# Mutating a minibinder against a GlcG/HbpS family protein

The target is a GlcG/HbpS family heme-binding protein from Pseudomonadota.

Target sequence: MTGNQSLLTERSIDAQTATRLIEVAEDGAREIGARVSIAVVDHGGHLVAFRRMDGAYPGSIEASIGKARSCAGFRTPLAQFGKMAEHQSWLGNLPGLIPLGGAVPLWTGEPNESDFVGAVSVSGHTEDTEQQLAERAAQAFRV

Starting binder: SEEEEERRIARGVRKRLREWMEKKGINERNITILIGALAQMRRVQVRHGEPIEAYVDVARLYFSHLMSDEEFDAVMADI

Predicted structure:
């Protein structure tokens, strides 16, 4: 084995799998009549796949992409921060945090004990619904 | 001094937290990210003049997926 370089190897969700997760969240949204934007980012928070459902309000585009990136940066479901932000407004000043639910991390196994490979987010509905749809997509992801 | 004591306490908390996460089997990359986020939460809390309790509340929630309240309290004992 030749390996004297100071390099890191990271795993990220691929585009095909990201698209499948988007379809899971979209199907859930259709079941309840919701129209949302759905974003999936890689381990570094960079966009891998995105879908805006017809009828999702345009602000949901940037909201979903930003929430997915924020989730990747903190490796924690954003619903935790959304709840706290109701009482801790200074959280809005935390660089890189969007303290609103609707994004969850993607792990290859147990959270924090396995590889973090991306995040999935939903925007365009109520915060609880967005979080539930993101969780549904994340539950469909297993490696 | 007060500043020196605060820095000592912060180092102690980060050390205990890293040790706890290592024993728990948390991925090293995730440990680094979680500790970095915690340090940033402290820095922002101080900069915006929020009480230390606000930092502790946010940190508790942030680690609630990993730690029980009792485990968290033990790590934060000096705060």
């Amino acid at each position: 084995m030749t390996g004297n370089q100071s390099l890191l190897t990271e795993r990220s969700i691929d585009a095909q799998t990201a698209t499948r997760l988007i379809e899971v969240a979209e199907d859930g949204a259709r079941e309840i009549g919701a129209r949302v934007s759905i974003a999936v980012v890689d381990h570094g928070g960079h966009l891998v796949a995105f879908r805006r459902m017809d009828g999702a309000y345009p602000g949901s585009i940037e909201a979903s992409i930003g929430k997915a990136r924020s989730c990747a940066g903190f490796r924690t479901p954003l619903a935790q921060f959304g709840k706290m932000a109701e009482h801790q407004s200074w959280l809005g000043n935390l660089p890189g945090l969007i303290p609103l639910g609707g994004a969850v991390p993607l792990w290859t196994g147990e959270p924090n004990e396995s590889d973090f490979v991306g995040a999935v987010s939903v925007s365009g509905h109520t915060e609880d619904t967005e979080q539930q749809l993101a969780e549904r997509a994340a539950q469909a992801f297993r490696v | 001094s007060e500043e020196e004591e605060e820095r000592r306490i912060a180092r102690g908390v980060r050390k205990r937290l890293r040790e706890w996460m290592e024993k728990k089997g948390i991925n090293e990359r995730n440990i680094t990210i979680l500790i970095g986020a915690l340090a940033q939460m402290r820095r922002v809390q101080v900069r915006h003049g929020e009480p230390i309790e606000a930092y502790v509340d946010v940190a508790r929630l942030y680690f609630s997926h990993l730690m029980s309240d009792e485990e968290f309290d033990a790590v934060m004992a000096d705060i």

All structures and effects on binding described here come from computation, not experiment.

1. The first variant carries the binder mutations N27→K and Y62→F. N27, in a loop, forms a backbone hydrogen bond with target N112. Y62, on helix 3, rests against target F74, T76 and F81 and hydrogen-bonds to the F74 backbone. Predicted binding is essentially unchanged, so the starting design remains the incumbent, the best so far. K27 adds a salt bridge to target D115, while F62 keeps the ring contacts but loses the hydrogen bond. Gain and loss may cancel, or both may be small.

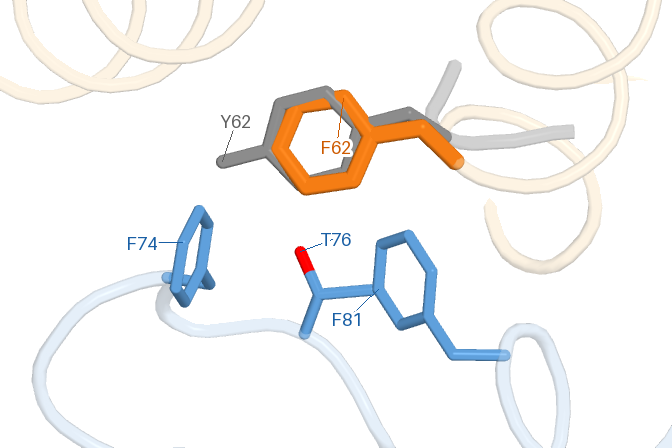
Y62→F beside target F74, T76 and F81, with the old side chain gray, the new one orange and target residues blue. Dashes in these pictures mark polar contacts in a single prediction; a bond that most other predictions lack is treated as absent in the text.

2. Next come N30→S, Q45→L, H48→F and A54→S. N30, on helix 2, touches target W107 and hydrogen-bonds to target R75 and the backbone of N112 and S114. Binder Q45 and A54 meet target W90, and H48 meets target N93. Predicted affinity decreases sharply. No reliable bound arrangement emerges. Serine may be too short for asparagine's hydrogen bonds, though any of the mutations could contribute.

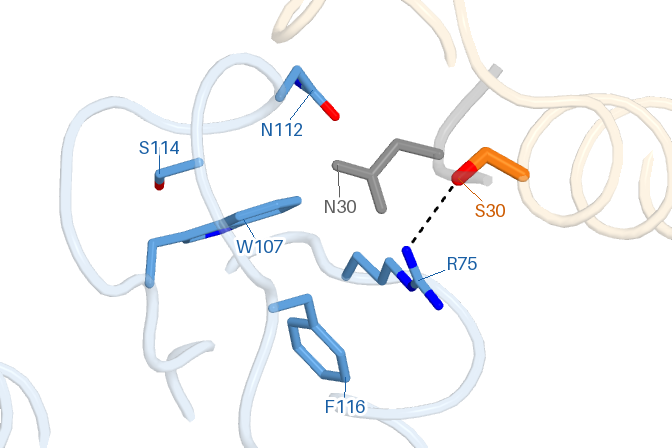
N30→S among target R75, W107, N112 and S114.

3. R29→Q and N30→Y alter helix 2, where R29 forms a salt bridge with target E10 and N30 links target R75 to the N112 loop. Predicted binding is greatly reduced. The binder cannot be placed with confidence, perhaps because the salt bridge is removed or tyrosine is too bulky for the site.

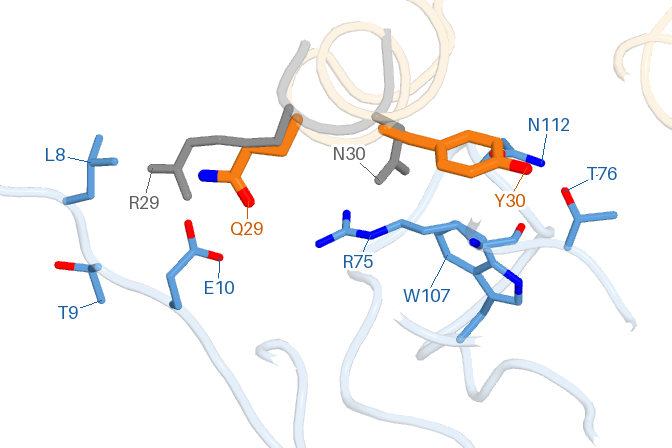
N30→Y and R29→Q, overlaid on the incumbent's pose, near target E10, R75, W107 and N112.

4. Q45→S shortens a side chain lying against target W90, and S64→T changes one that only grazes target Q80. Predicted binding is about the same, and the incumbent stays. S45 still reaches the tryptophan, although binder A54 no longer does, so glutamine's length appears dispensable.

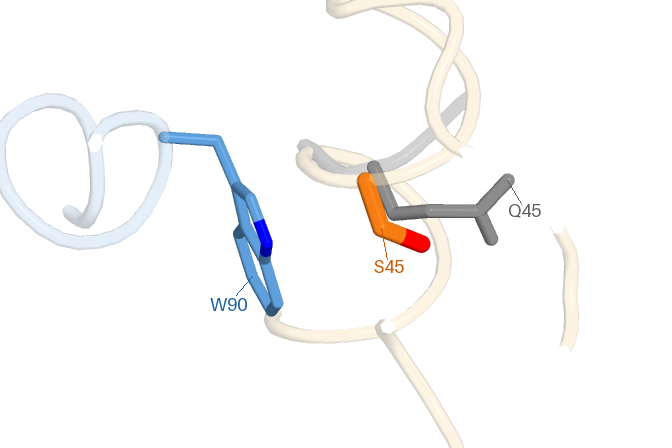
Q45→S beside target W90.

5. This variant combines N30→D, I33→D and E50→L. Binder N30 and I33 both contact target R75, and the loop residue E50 lies against target W90. The result is a large decrease in predicted affinity, with no dependable model of the complex. Aspartates might seem suited to an arginine, but stripping water from neighboring charges may cost more than pairing repays.

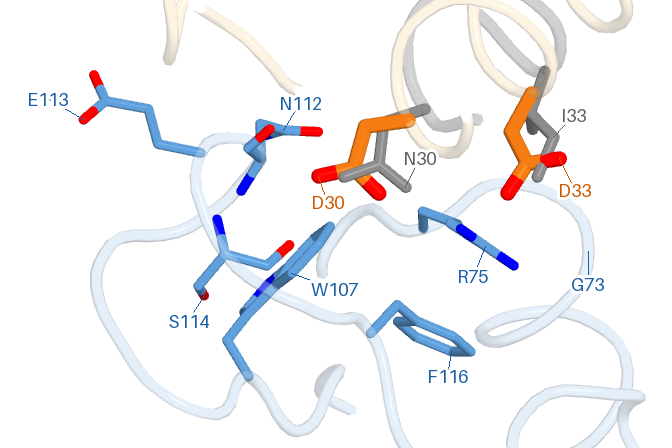
N30→D and I33→D, overlaid on the incumbent's pose, near target G73, R75, W107 and N112.

6. I33→Y, E50→D, D57→S and L66→H are made together. I33 touches target R75, E50 target W90, and L66 target N112, while D57 skims target M84 and Q88. Predicted binding is strongly reduced. The binder's position is uncertain, so contacts cannot identify the cause.

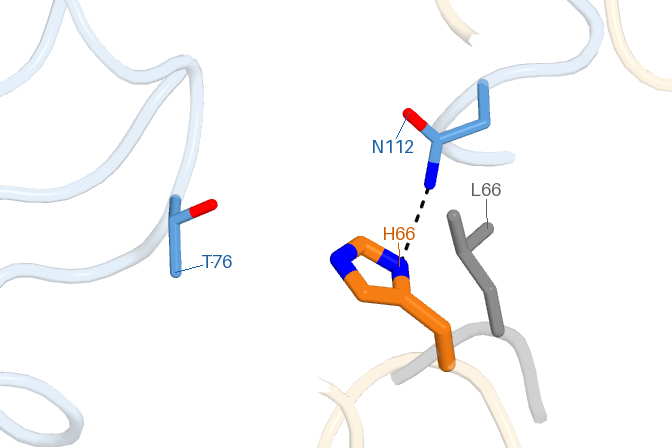
L66→H near target T76 and N112.

7. N30→D puts a charge on the residue bonded to target R75, N112 and S114, and D57→E lengthens one that scarcely reaches target M84 and Q88. Predicted affinity decreases. E57 now contacts target M84 and hydrogen-bonds to Q88. D30 forms a salt bridge with target R75 but loses its hold on W107, N112 and S114, and binder N27 loses its backbone bond. A likely reason is that aspartate, unlike asparagine, has no side-chain donor to offer backbone carbonyls.

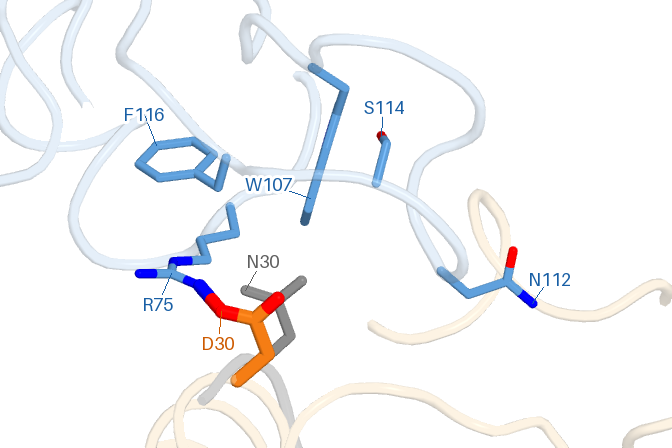
N30→D among target R75, W107, N112 and S114.

8. D57→E, at the fringe of target M84 and Q88, is now paired with H65→Q. H65, on helix 3, sits against target T76 and P77 and hydrogen-bonds to target Q80. Predicted binding is improved, and this variant becomes the incumbent. E57 hydrogen-bonds to target Q88 and binder R29 to the backbone of target T9, while Q65 makes only glancing contact. Glutamate's reach may help, but the mutations are not separated. The result does point to N30→D as the liability in variant 7.

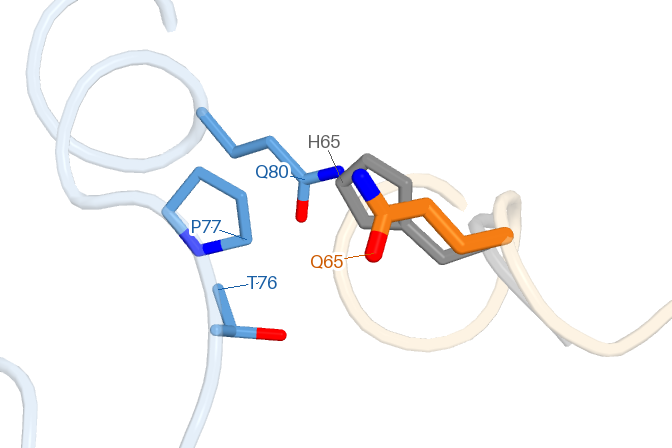
H65→Q beside target T76, P77 and Q80.

9. E50→W replaces the loop residue beside target W90, and L61→M a helix 3 residue touching target M84. Predicted affinity increases, and both mutations are carried forward. W50 covers target Q88 and W90, and M61 reaches target Q80, F81 and M84. Binder M41 also gains contact with target W90. Broader nonpolar packing plausibly outweighs the hydrogen bonds lost by binder N27 and E57.

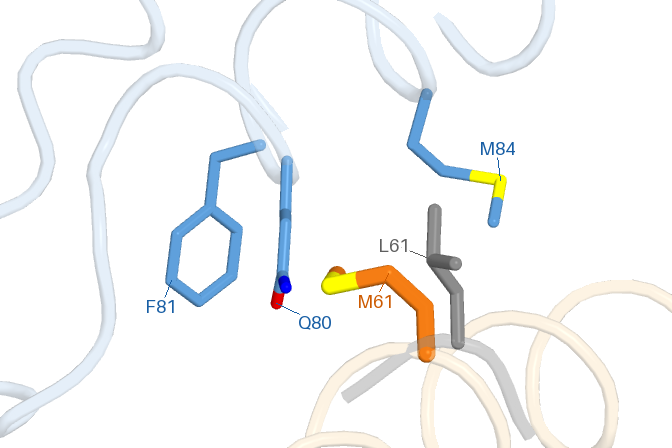
L61→M beside target Q80, F81 and M84.

10. The next mutations are W50→E, Y62→F and L66→A, at positions touching target Q88 and W90, the target's F74 patch, and target N112, respectively. Predicted binding is reduced. E50 retains only W90, F62 lacks the bond to the F74 backbone, and A66 hardly reaches N112. Several modest losses may add up.

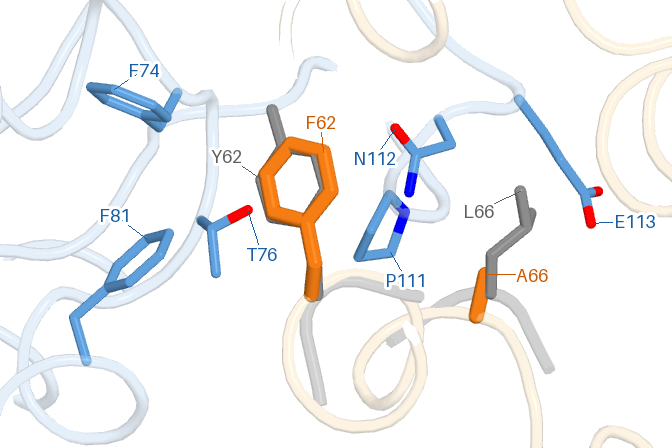
Y62→F and L66→A near target F74, T76, F81 and N112.

11. I33→L, Q45→A and Y62→Q change the residues facing target R75, W90 and the F74 patch, respectively. Predicted affinity decreases steeply, and no trustworthy pose remains. Removing the ring that lay against target F74 and F81 is a plausible cause, although leucine may also fit poorly at binder position 33.

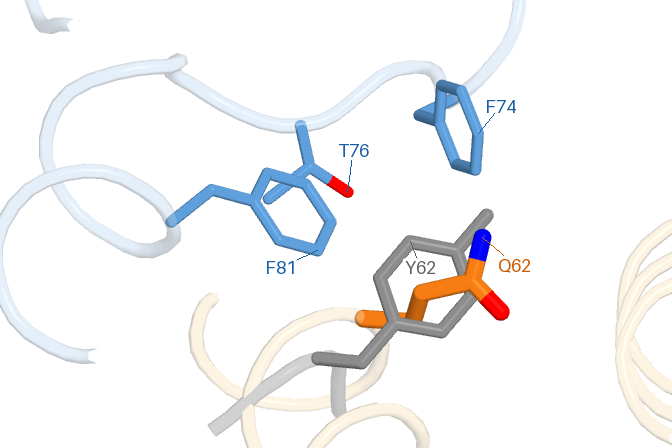
Y62→Q beside target F74, T76 and F81.

12. This variant introduces M41→V, M61→T, Y62→N and L66→Y. M41, on helix 2, contacts target F74, F81, W90 and L94. Binder M61 and Y62 also touch target F81, and L66 meets target N112. Predicted binding is severely reduced. The complex cannot be modelled reliably, but the shorter side chains would probably leave much of the target's hydrophobic surface uncovered.

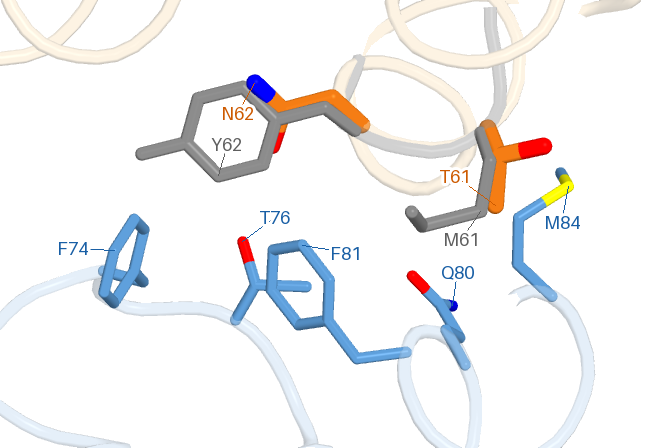
Y62→N and M61→T, overlaid on the incumbent's pose, near target F74, T76, Q80, F81 and M84.

13. Q45→N, Y62→F, Q65→K and L66→M alter residues that touch target W90, the F74 patch, P77 and N112, respectively. A large decrease in predicted affinity follows. N45 and M66 keep their partners and K65 shifts to target Q80, but neither F62 nor binder M41 now contacts target F74. Uncovering that ring may be the cost. Y62→F alone is unlikely to explain it, since variant 1 tolerates that mutation.

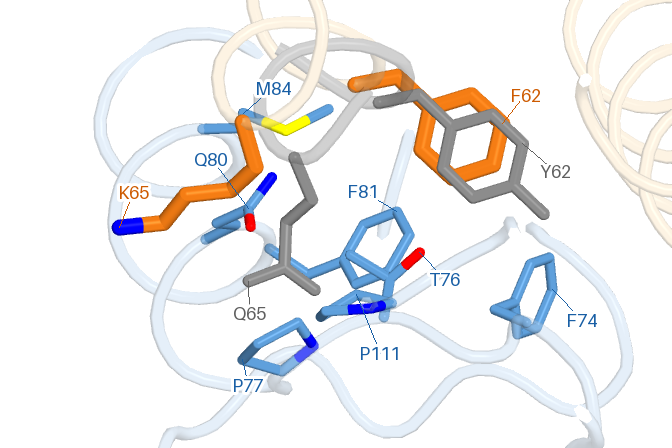
Y62→F and Q65→K near target F74, T76, P77, Q80 and F81.

14. M41→V, W50→Y and V58→R all change residues around target W90. V58, on helix 3, also contacts target M84 and L91. Predicted binding is greatly reduced, leaving the binder without a well-defined position. A long, charged arginine probably suits this nonpolar site poorly, and valine at position 41 lacks methionine's reach.

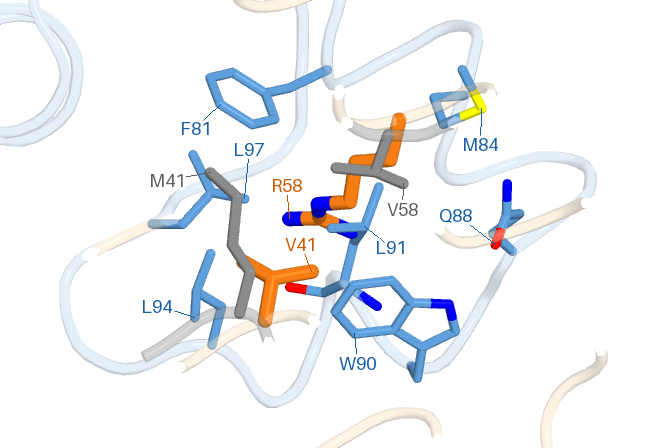
V58→R and M41→V, overlaid on the incumbent's pose, among target F81, M84, W90, L91 and L94.

15. I33→E changes a residue lying against target R75, and Y55→L a helix 3 residue with no consistent target contact. Predicted affinity decreases markedly, and the bound geometry is unresolved. As in variant 5, position 33 may resist a charge. Alternatively, Y55 may support the binder's own fold.

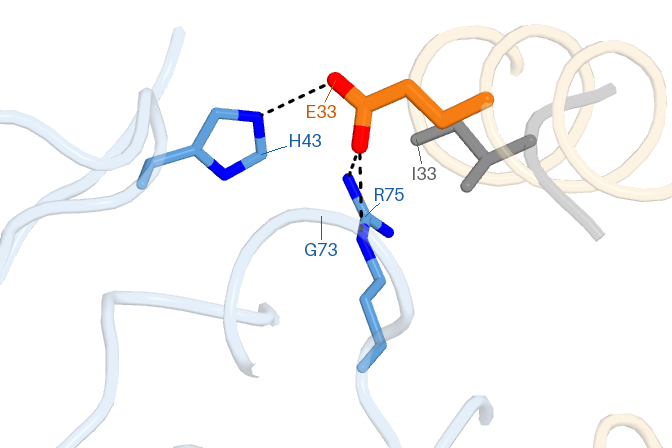
I33→E near target H43, G73 and R75.

16. Q40→L, Q45→A, W50→E and A54→N come next. Q40 lies against target L94 and P95, Q45 against target W90, and W50 against target Q88 and W90, which A54 only brushes. Predicted binding is improved, and all four mutations enter the incumbent. L40 and A45 keep their predecessors' partners, while E50 keeps only W90. N54 contacts target Q88 and forms a backbone hydrogen bond with it. Binder E57 regains its bond to Q88, and binder H48 gains one to target N93. These bonds and a more hydrophobic position 40 may together explain the gain.

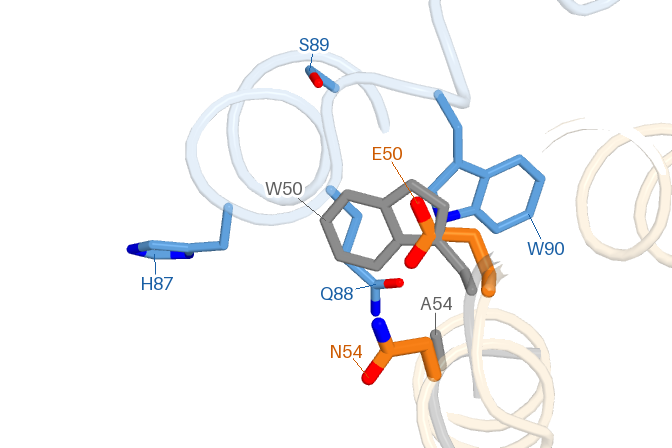
W50→E and A54→N beside target H87, Q88, S89 and W90.

17. N27→K, R29→D and I33→V cluster near the start of helix 2. N27 now has no stable target contact, R29 pairs with target E10, and I33 touches target R75. Predicted affinity increases, giving a new incumbent. K27 touches target S114 and forms a salt bridge with target D115, D29 pairs with target R75, and V33 contacts both target F74 and R75. Better charge matching, achieved with binder N30 intact, is a likely reason, though no single mutation can be credited.

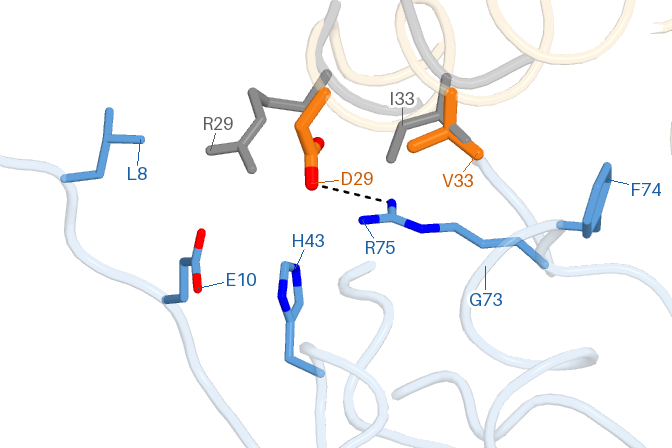
I33→V and R29→D near target E10, F74 and R75.

18. E50→W, Y62→E and L66→E replace residues touching target W90, the F74 patch and N112, respectively. Predicted binding is sharply reduced, and no convincing complex is obtained. Because W50 is accommodated in variant 9, suspicion falls on the glutamates. One replaces a ring at a hydrophobic patch, and the other would lie near the target's acidic loop containing E113 and D115.

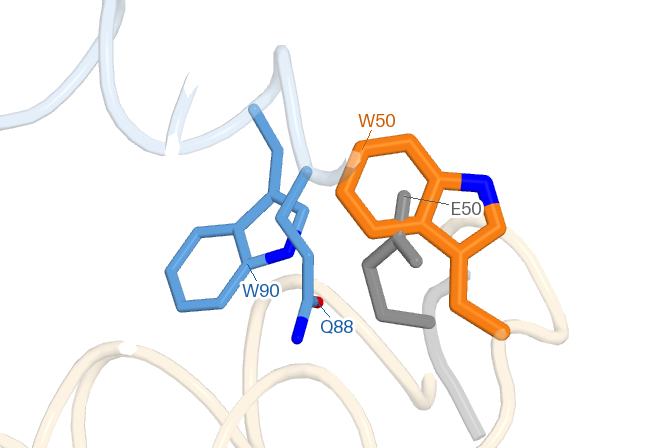
E50→W, overlaid on the incumbent's pose, beside target Q88 and W90.

The best design overall is variant 17, whose predicted binding is greatly improved over the start. It carries N27→K, R29→D, I33→V, Q40→L, Q45→A, A54→N, D57→E, L61→M and H65→Q, with position 50 restored to glutamate.

Final binder: SEEEEERRIARGVRKRLREWMEKKGIKEDNITVLIGALALMRRVAVRHGEPIENYVEVARMYFSQLMSDEEFDAVMADI

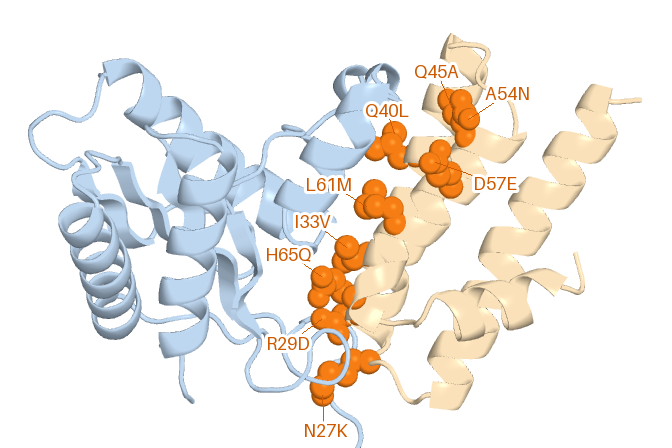
The final complex, with the target pale blue, the binder pale orange and side chains that differ from the start as orange spheres.

Against this target, the predictions favor a hydrophobic center in which binder M41, V58, M61 and Y62, supported by A37 and V44, cover target F74, F81, M84, W90, L91 and L94. Position 62 appears to need an aromatic ring, preferably tyrosine, which also bonds to the target backbone. Beside this center, they favor asparagine at binder position 30, bridging target R75 and the backbone of N112 and S114, and valine or isoleucine at 33.

At the rim, the favored designs have complementary polar groups: binder K27 for target D115, D29 for target R75, H48 for target N93, and N54 and E57 for target Q88. Binder position 40 accepts leucine, 45 a small side chain, 50 glutamate or tryptophan, and 65 glutamine. Since the mutations come in groups, individual preferences remain inferences, but the predictions argue against replacing N30, shortening M41, removing the ring at 62, or placing a charge at 33 or 58.